Target, a single-stranded DNA-binding protein from Thalassotalea (possibly one domain of it): MGHSTPDHKWQQCQLVLAGNLVAKPDIRYRANPAIPVCEFVIATHHRWFDKSSNSFKDWTTYLTCFAQGDMLEREFIHADKGQLVMLTGKLSGDGNKHLVWVNDISVLGKGLAQSINQLHMQATLVSEVKLMQTQNNVAMAEFTIQCRQSGMPAKYASVQRLVHVFGKSAQYLADKAQTGQQLLLEGHLAQQNEQKQLQLIDTRRVIICPE
Starting binder, a nanobody of 126 residues: EVQLQASGGGLVQAGGSLRLSCAASGRTSDIFAMAWFRQAPGKEREFVTAIDVNRGILSYTDSVKGRFTISRDNAKNTVYLEMNSLKPEDTAVYYCATATNPSHLSITDEEIYNYWGQGTQVTVSS

The predicted pose of the binder on its target:
């Protein structure tokens, strides 16, 4: 049995999160085979100093995560609301619901007001780059990326996300980036609305890969 | 569940100014973006400007950059469009719109807006 053009252009996506469980995990079992599964939410906290108001600002990002398998039957099955967890994962979901696909998870004890939210990934630019600005007139570029990942069921293997790039890099990307190019992204996972499960990527650095 | 009332249109000479207002009422807590679109006679409705109310991101179509300013009341239920240096090409019905269901699409994309005002006429004479 042959295949004519297998796609060997897999892209990496590595997410590290540390945050607090929003609720006690509800572990359930799929049938055939029986595998434990859990969808849960963690809260990650961000604090920054805002020069315009000369004060600290706080922001909480809620991230929906999906985990399965033996990792759920170790410490996580005993976890409670408010406990700190640390996980590694990658982006998943579909156009209506974005998820973090969990690769591994640890329960670390009492919750903290500090968090880790670090994303490093390869991606394909699939939209034009739109140049925008903040209310404080800082340049911002907005575009959509696609990431194709191995090691996941086919229906979850390709994801799209909205990406924001601030500052001088925004103008550079608006001028230079073209649909179809490969990008390297460094940043963190954010959301547009606390009550919706749609994610975007706030970047620290974006690199256009050579052809 | 969101109602939008646009106002402030009218007739103005080229080079003049107008300020449009759009007041939102009803279930406004879910609004994450507010925008102005316009439709000139015989043309398709086009994007003018938008604000992401949660992230503070603004966008303007190229033809209005530097002339139009979108802003929002501290109460966050009213959006304004300050239009300066008006040109006859700006003549259109101006529509305000809001989005309540976040999307992976840009705030410049018309399809994310699920509530629309009735529009207000702006006419710029030579």
């Amino acid at each position: 049995m042959g295949h004519s053009t297998p796609d060997h252009k897999w892209q990496q996506c590595q997410l590290v999160l540390a945050g607090n469980l929003v609720a006690k995990p509800d572990i359930r079992y799929r049938a055939n085979p029986a595998i434990p599964v859990c969808e849960f939410v963690i809260a990650t906290h961000h604090r920054w100093f805002d020069k315009s108001s000369n004060s600290f600002k706080d922001w909480t990002t809620y991230l929906t995560c999906f985990a399965q398998g033996d990792m759920l039957e170790r410490e996580f099955i005993h976890a409670d609301k408010g406990q700190l967890v640390m996980l590694t994962g990658k982006l998943s979901g579909d156009g209506n619901k974005h998820l973090v696909w969990v690769n591994d998870i640890s329960v670390l004890g009492k919750g903290l007001a500090q968090s880790i939210n670090q994303l490093h990934m390869q991606a394909t630019l699939v939209s034009e780059v739109k140049l925008m600005q903040t209310q404080n007139n800082v340049a911002m570029a907005e575009f959509t990326i696609q990431c194709r990942q191995s090691g996941m069921p086919a229906k979850y293997a390709s994801v799209q996300r909205l990406v924001h790039v601030f500052g001088k890099s925004a103008q550079y990307l608006a001028d230079k980036a073209q649909t179809g190019q490969q990008l390297l992204l460094e940043g963190h996972l954010a959301q547009q609305n606390e009550q919706k499960q749609l994610q975007l990527i706030d970047t620290r650095r974006v690199i256009i890969c050579p052809e | 569940e969101v109602q939008l009332q646009a106002s402030g249109g009218g007739l103005v000479q080229a080079g003049g100014s107008l300020r449009l207002s759009c007041a939102a009422s009803g279930r406004t807590s879910d609004i994450f973006a507010m925008a102005w679109f316009r439709q000139a006679p015989g043309k398709e409705r086009e994007f003018v400007t938008a604000i992401d109310v949660n992230r503070g991101i603004l966008s303007y179509t190229d033809s209005v950059k530097g002339r139009f300013t979108i802003s929002r009341d501290n109460a966050k239920n009213t959006v304004y469009l300050e239009m300066n240096s008006l040109k006859p090409e700006d003549t259109a019905v101006y529509y305000c719109a809001t989005a309540t269901n976040p999307s992976h699409l840009s705030i410049t994309d018309e399809e994310i807006y699920n509530y629309w005002g009735q529009g207000t006429q702006v006419t710029v004479s030579s």

Proteins of this family coat exposed single strands of DNA. Every structure and every verdict below is computed from predicted complexes; nothing here has been measured. Residues are numbered sequentially along each chain as shown.

Where does the starting nanobody sit? In the model, its second and third CDR loops cover a patch of strands and loops on the target. From CDR2, Arg55 forms a salt bridge with the target's Asp202, hydrogen-bonds His164 and lies against Leu200. Gly56 and Leu58 pair backbone to backbone with Gln135 and Gln133, while Ile57 reaches a greasy pocket of Met132, Met140 and Phe166. From CDR3, Ser106 hydrogen-bonds Glu142, and Thr108 and Asp109 both engage Lys130. Each round puts substitutions into the working design, which changes only when the prediction improves.

Would Ser59→Asn + Thr108→Ala make the binder better?

Result: Probably not; it looks much worse, and the working design stays as it is. Binder Ser59 rests against the target's Met132, and Thr108 hydrogen-bonds Lys130. With the substitutions, the model finds no reliable placement, so no new contacts can be read. Alanine's side chain cannot hydrogen-bond, which may be part of the loss.

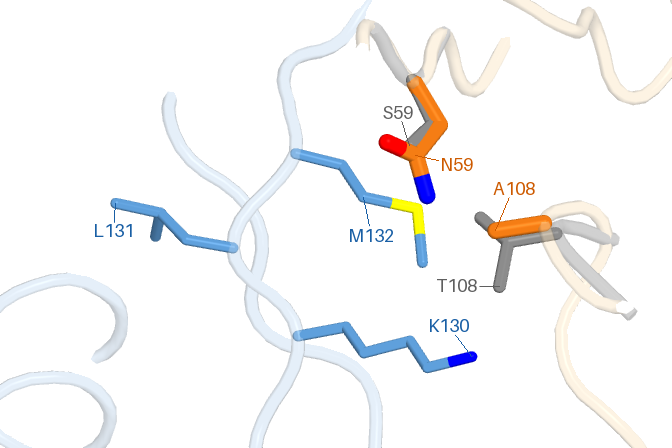
Ser59→Asn and Thr108→Ala near the target's Lys130, Leu131 and Met132, with the old side chains gray, the new ones orange and the target's residues blue. Throughout, dashed lines are the polar contacts of just the one model drawn; some don't hold up in repeat predictions, and the text doesn't count them.

What's the verdict on Asn54→His + Ser59→Val + Asn101→Asp?

Result: Unfavourable, with much weaker binding predicted; none of the three is kept. Binder Asn54 only grazes the target's Gln192 and Asn193, Ser59 touches Met132, and Asn101 has no lasting contact. The changed binder again has no trustworthy pose, and the old contacts don't say which substitution is at fault.

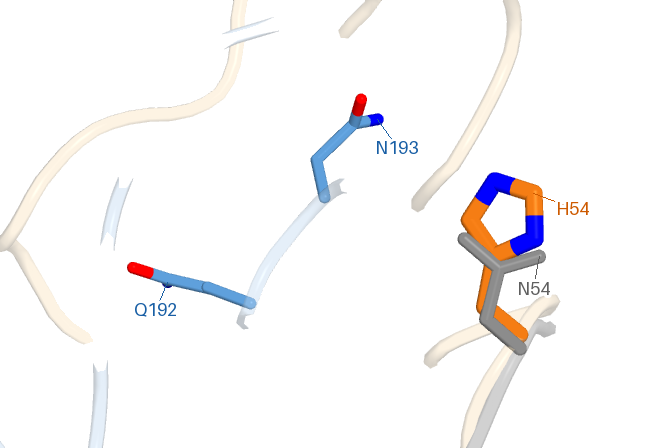
Asn54→His beside the target's Gln192 and Asn193.

If we introduced Asp30→Glu + Arg55→Lys + Gly56→Leu, should we expect the binder to improve?

Result: No, expect a steep decline; the working design is unchanged. Binder Arg55 holds the target's Asp202, His164 and Leu200, Gly56 pairs with Gln135, and Asp30 merely brushes Asn193 and Gln195. The new pose is too uncertain to read. Lysine keeps the positive charge but has fewer hydrogen-bonding groups than arginine, so it may replace Arg55 poorly.

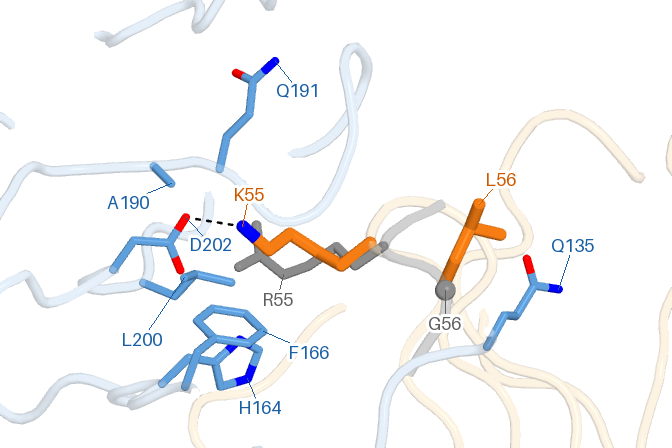
Arg55→Lys and Gly56→Leu, with the target's Gln135, His164, Leu200 and Asp202 among the residues drawn.

Would Phe32→Leu + Thr108→Asn make the binder better?

Result: Probably not; it looks worse, and neither substitution is carried forward. Binder Phe32 has no steady contact to lose, whereas Thr108 hydrogen-bonds the target's Lys130. No dependable pose shows what Asn108 does. Asparagine can also hydrogen-bond, so the contacts leave this loss unexplained.

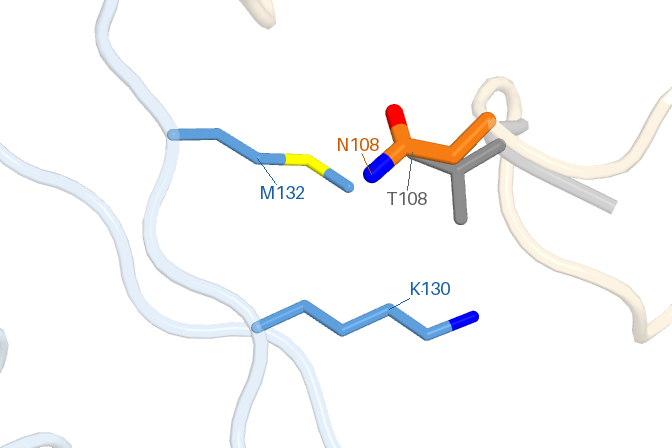
Thr108→Asn near the target's Lys130 and Met132.

What's the verdict on Ile57→Tyr + Asn101→Tyr?

Result: Unfavourable, with much weaker binding predicted, so both are dropped. Binder Ile57 sits among the target's Met132, Met140 and Phe166, while Asn101 touches nothing consistently. The model cannot place the new version with confidence. Tyrosine is considerably larger than isoleucine and may crowd that pocket.

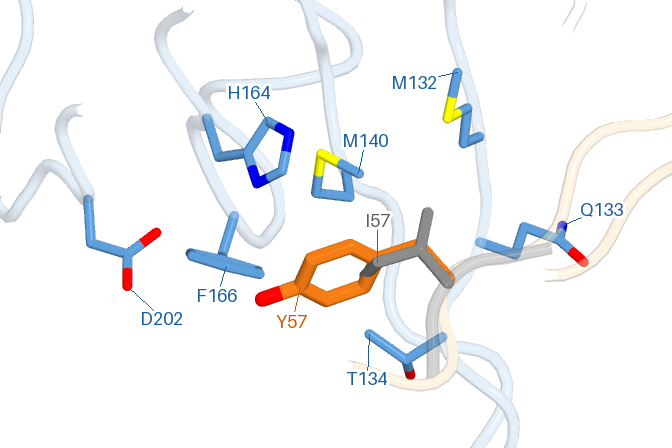
Ile57→Tyr, with the target's Met132, Met140 and Phe166 among the residues drawn.

If we introduced Leu58→Phe + Thr100→Glu, should we expect the binder to improve?

Result: No, expect a large decline; the working design stands. Binder Leu58 pairs through its backbone with the target's Gln133 and leans on Thr134 and Gln135. Thr100 just grazes Lys196. The new pose is unreliable. A glutamate near a lysine should attract if anything, so the known contacts don't account for the drop.

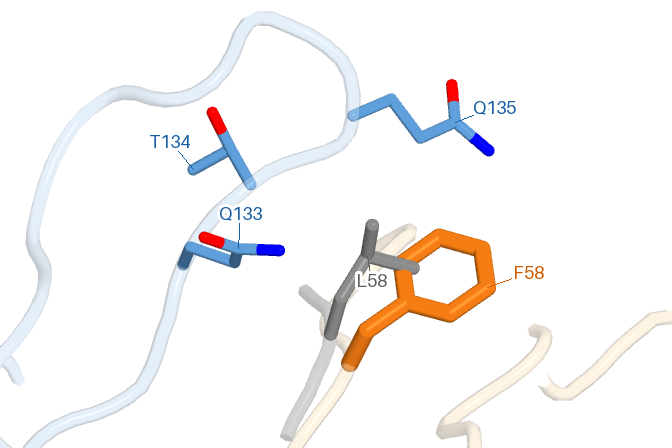
Leu58→Phe near the target's Gln133, Thr134 and Gln135.

Would Asp52→Met + Asn54→His + His104→Val make the binder better?

Result: Probably, yes; all three substitutions enter the working design. Asp52 had no lasting contact, but Met52 lies against the target's His164. His104 only skimmed Gly95, Leu162 and Leu198; Val104 makes a backbone hydrogen bond to Thr144 and rests on Thr144, Gln160 and Arg161. Nearby, binder Ile107 now meets Met132 and hydrogen-bonds Glu142 through its backbone. His54 gains no steady contact. The round cannot divide the credit, though uncharged Met52 may suit its surroundings better than an aspartate.

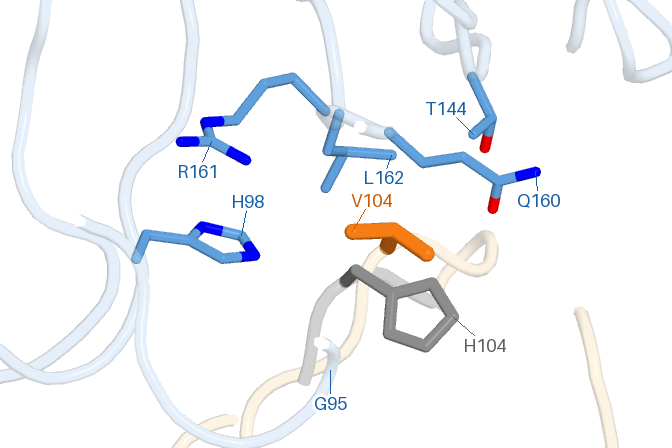
His104→Val, with the target's Thr144, Gln160 and Arg161 among the residues drawn.

What's the verdict on Leu58→His + Ser103→Gly?

Result: Unfavourable, with weaker binding predicted; the working design keeps Leu58 and Ser103. Yet His58 retains the backbone pairing with the target's Gln133 and the contact with Gln135, and its side chain adds a hydrogen bond to the backbone of Thr134. Gly103 keeps the backbone hydrogen bond to Gln192. Nothing in these contacts explains the loss, and the additional hydrogen bond evidently doesn't rescue the prediction.

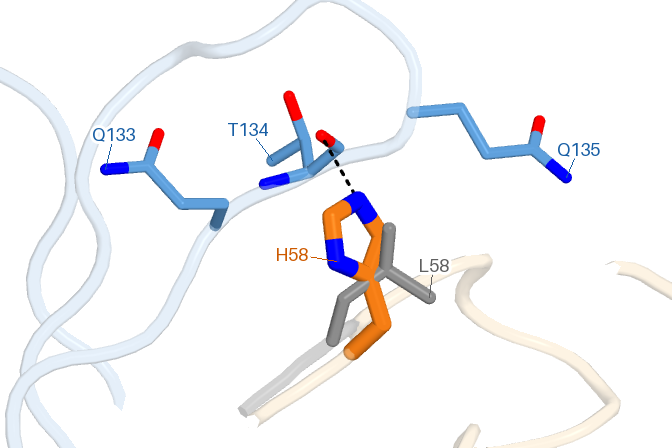
Leu58→His near the target's Gln133, Thr134 and Gln135.

If we introduced Leu58→Thr + Pro102→Ile + Ser106→Arg, should we expect the binder to improve?

Result: No, expect a severe decline; all three are left out. In the working design, Leu58 engages the target's Gln133 and Gln135, Pro102 touches Gln192 and Leu198, and Ser106 hydrogen-bonds Glu142. The replacements have no reliable pose. Arginine's charge could attract Glu142, so its much greater size than serine's is the likelier difficulty at 106.

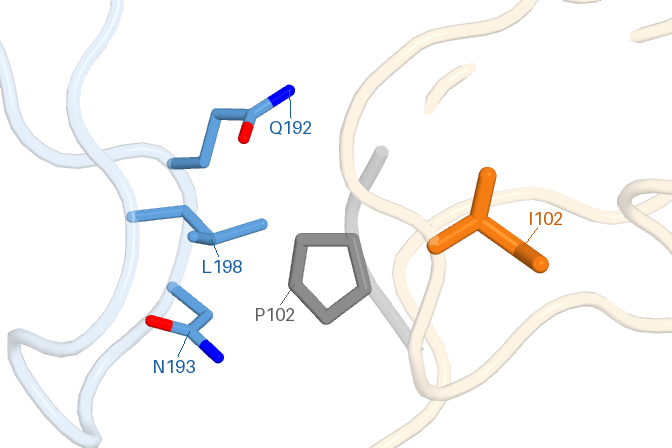
Pro102→Ile laid onto the earlier design's pose, near the target's Gln192, Asn193 and Leu198.

Would Leu58→Met + Val104→Arg + Thr108→Ser make the binder better?

Result: Probably not; it looks much worse, and the working design is unaltered. Met58 preserves Leu58's contacts with the target. Arg104 keeps the backbone hydrogen bond to Thr144 but touches only Gln160, no longer Thr144 or Arg161. Ser108 grazes Lys130 and misses Met132. Binder Asp109 regains a salt bridge with Lys130, while Ile107 loses its hydrogen bond to Glu142. Putting a positive arginine near the target's Arg161 may be unfavourable.

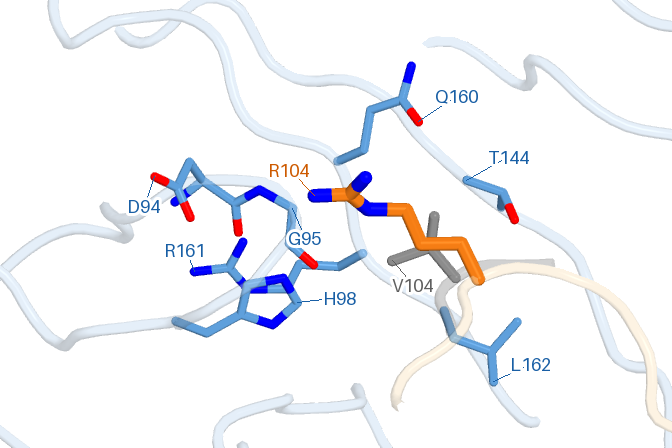
Val104→Arg, with the target's Thr144, Gln160 and Arg161 among the residues drawn.

What's the verdict on Met52→Asn + Val104→Tyr?

Result: Unfavourable, with much weaker binding predicted; Met52 and Val104 stay. Tyr104 keeps every listed contact of Val104, including the backbone hydrogen bond to the target's Thr144. Asn52, however, only skims His164, where Met52 lay firmly against it. The shorter, polar side chain may fill that space less well, but the pair was not separated.

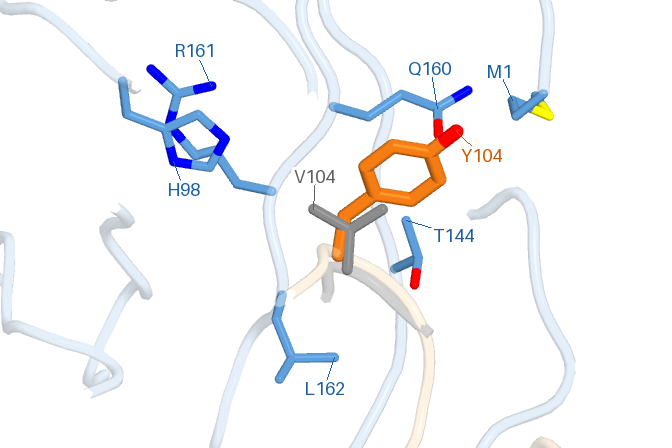
Val104→Tyr, with the target's Thr144, Gln160 and Arg161 among the residues drawn.

If we introduced Ile57→Val + Leu58→Phe, should we expect the binder to improve?

Result: No, expect a decline; neither substitution is retained. Val57 still reaches the target's Thr134 and Met140 and newly touches Gln133, but loses Met132 and Phe166. Phe58 keeps the backbone pairing with Gln133 and covers more of Gln133 and Thr134. Valine is smaller than isoleucine, which may explain the lost pocket contacts; Phe58's wider coverage does not offset the predicted loss.

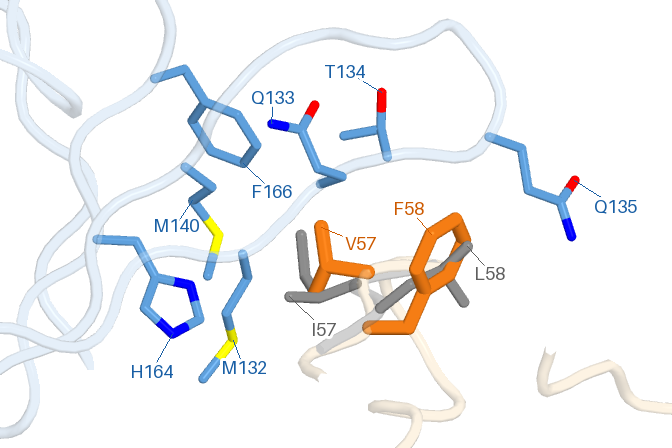
Ile57→Val and Leu58→Phe, with the target's Met132, Gln133, Thr134 and Phe166 among the residues drawn.

Would Leu105→Glu + Thr108→Glu make the binder better?

Result: Probably not; it looks worse, so the working design remains. Glu108 does gain a salt bridge with the target's Lys130 and lies closer against Lys130 and Met132. Glu105 still skims Leu162 but no longer Thr144. A charged side chain beside a nonpolar leucine is a poor match, which may outweigh the new salt bridge.

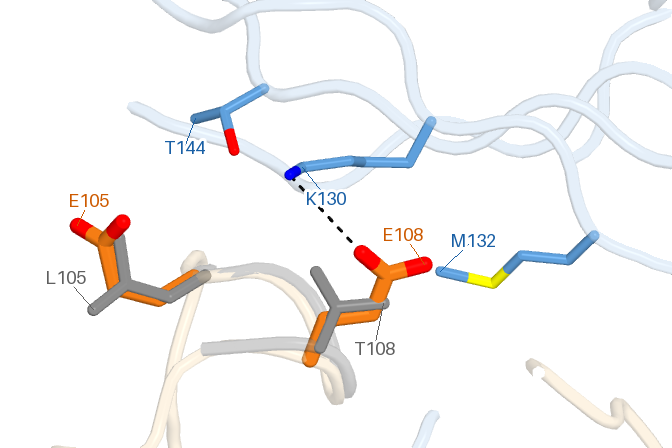
Leu105→Glu and Thr108→Glu near the target's Lys130, Met132 and Thr144.

What's the verdict on Ile57→Asn + Leu105→Ser?

Result: Favourable: predicted binding improves, and both join the working design. Asn57 stays against the target's Met132 and Met140, gives up Thr134 and Phe166, and gains a hydrogen bond to Glu142. Ser105 grazes Thr144 and Leu162 just as Leu105 did. Elsewhere Ser106 settles against Glu142, while Gly56 loses its pairing with Gln135 and Pro102 its contact with Gln192. Asparagine's polarity, which allows the new hydrogen bond, may help, but the round doesn't isolate it.

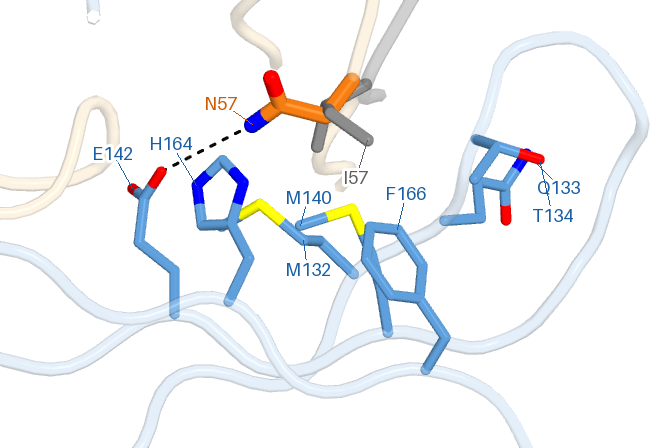
Ile57→Asn, with the target's Met132, Met140, Glu142 and Phe166 among the residues drawn.

If we introduced His54→Asn + Ser106→His, should we expect the binder to improve?

Result: No, expect a marked decline; His54 and Ser106 are kept. Asn54 merely skims the target's Gln192, Asn193 and Glu194, where His54 rested on Asn193. His106 swaps the hydrogen bond to Glu142 for ones to Ser127 and the backbone of Glu128, and touches Lys130, Glu142 and Phe143. Binder Asn57 also loses its hydrogen bond to Glu142 and turns to His164. Histidine's larger size may disturb this region.

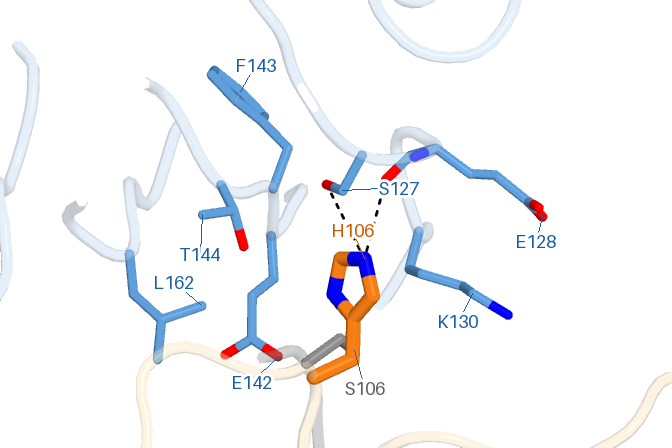
Ser106→His, with the target's Ser127, Glu128, Lys130 and Glu142 among the residues drawn.

Would Ser59→Val + Pro102→Asn make the binder better?

Result: Probably, yes; both substitutions are carried into the working design. Val59 touches the target's Met132 and also Met140, which Ser59 did not reach. Asn102 keeps Leu198 and adds hydrogen bonds to Asn193, Gln197 and the backbone of Asn96. Met52 now meets Met140 too, though Asn57 loses its contacts with Met132, Met140 and Glu142. Nonpolar valine plausibly suits the two methionines better than serine, but the partners' shares are unknown.

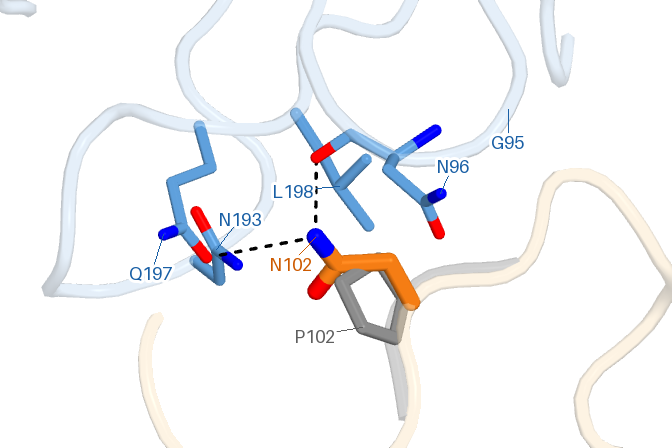
Pro102→Asn near the target's Gly95, Asn96, Asn193, Gln197 and Leu198.

That last working design is the best of the run, predicted to be far better than the start. It carries Asp52→Met, Asn54→His, Ile57→Asn, Ser59→Val, Pro102→Asn, His104→Val and Leu105→Ser.

Final binder: EVQLQASGGGLVQAGGSLRLSCAASGRTSDIFAMAWFRQAPGKEREFVTAIMVHRGNLVYTDSVKGRFTISRDNAKNTVYLEMNSLKPEDTAVYYCATATNNSVSSITDEEIYNYWGQGTQVTVSS

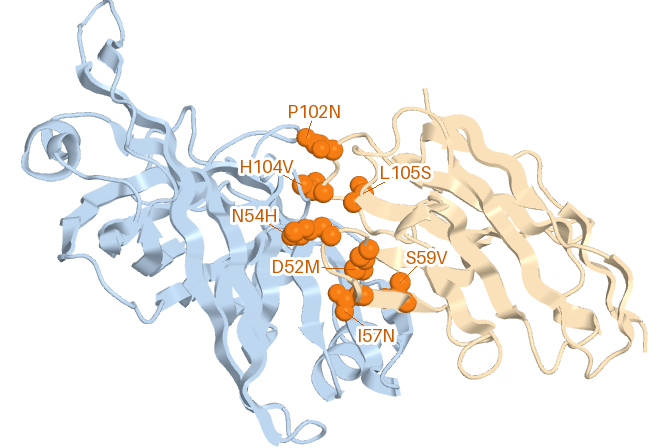
The whole final complex, with the target pale blue, the binder pale orange and the side chains that differ from the start shown as orange spheres.

So what does this target want from a binder? The predictions favor nonpolar side chains at 52 and 59, where Met52 and Val59 meet the target's Met132, Met140 and His164. They favor keeping Arg55 for Asp202 and His164, and Asp109 for Lys130. At 102, a polar asparagine can hydrogen-bond the loop residues around Asn96 and Asn193. At 104, compact valine fares better than arginine or tyrosine, and at 106, small serine better than arginine or histidine. Leu58 and Thr108 outlast every replacement tried, even those adding contacts.

Some lessons are less settled. Every round combined substitutions, so no single one is proven decisive. His54 and Val59 each appear in a losing combination before a winning one, so their value may depend on their partners. Asn57 is favored over isoleucine, valine and tyrosine, yet has no listed contact in the final model. What the predictions advise avoiding is bulk at 106, charge at 104 and 105, and the assumption that one more hydrogen bond or salt bridge must mean a better binder.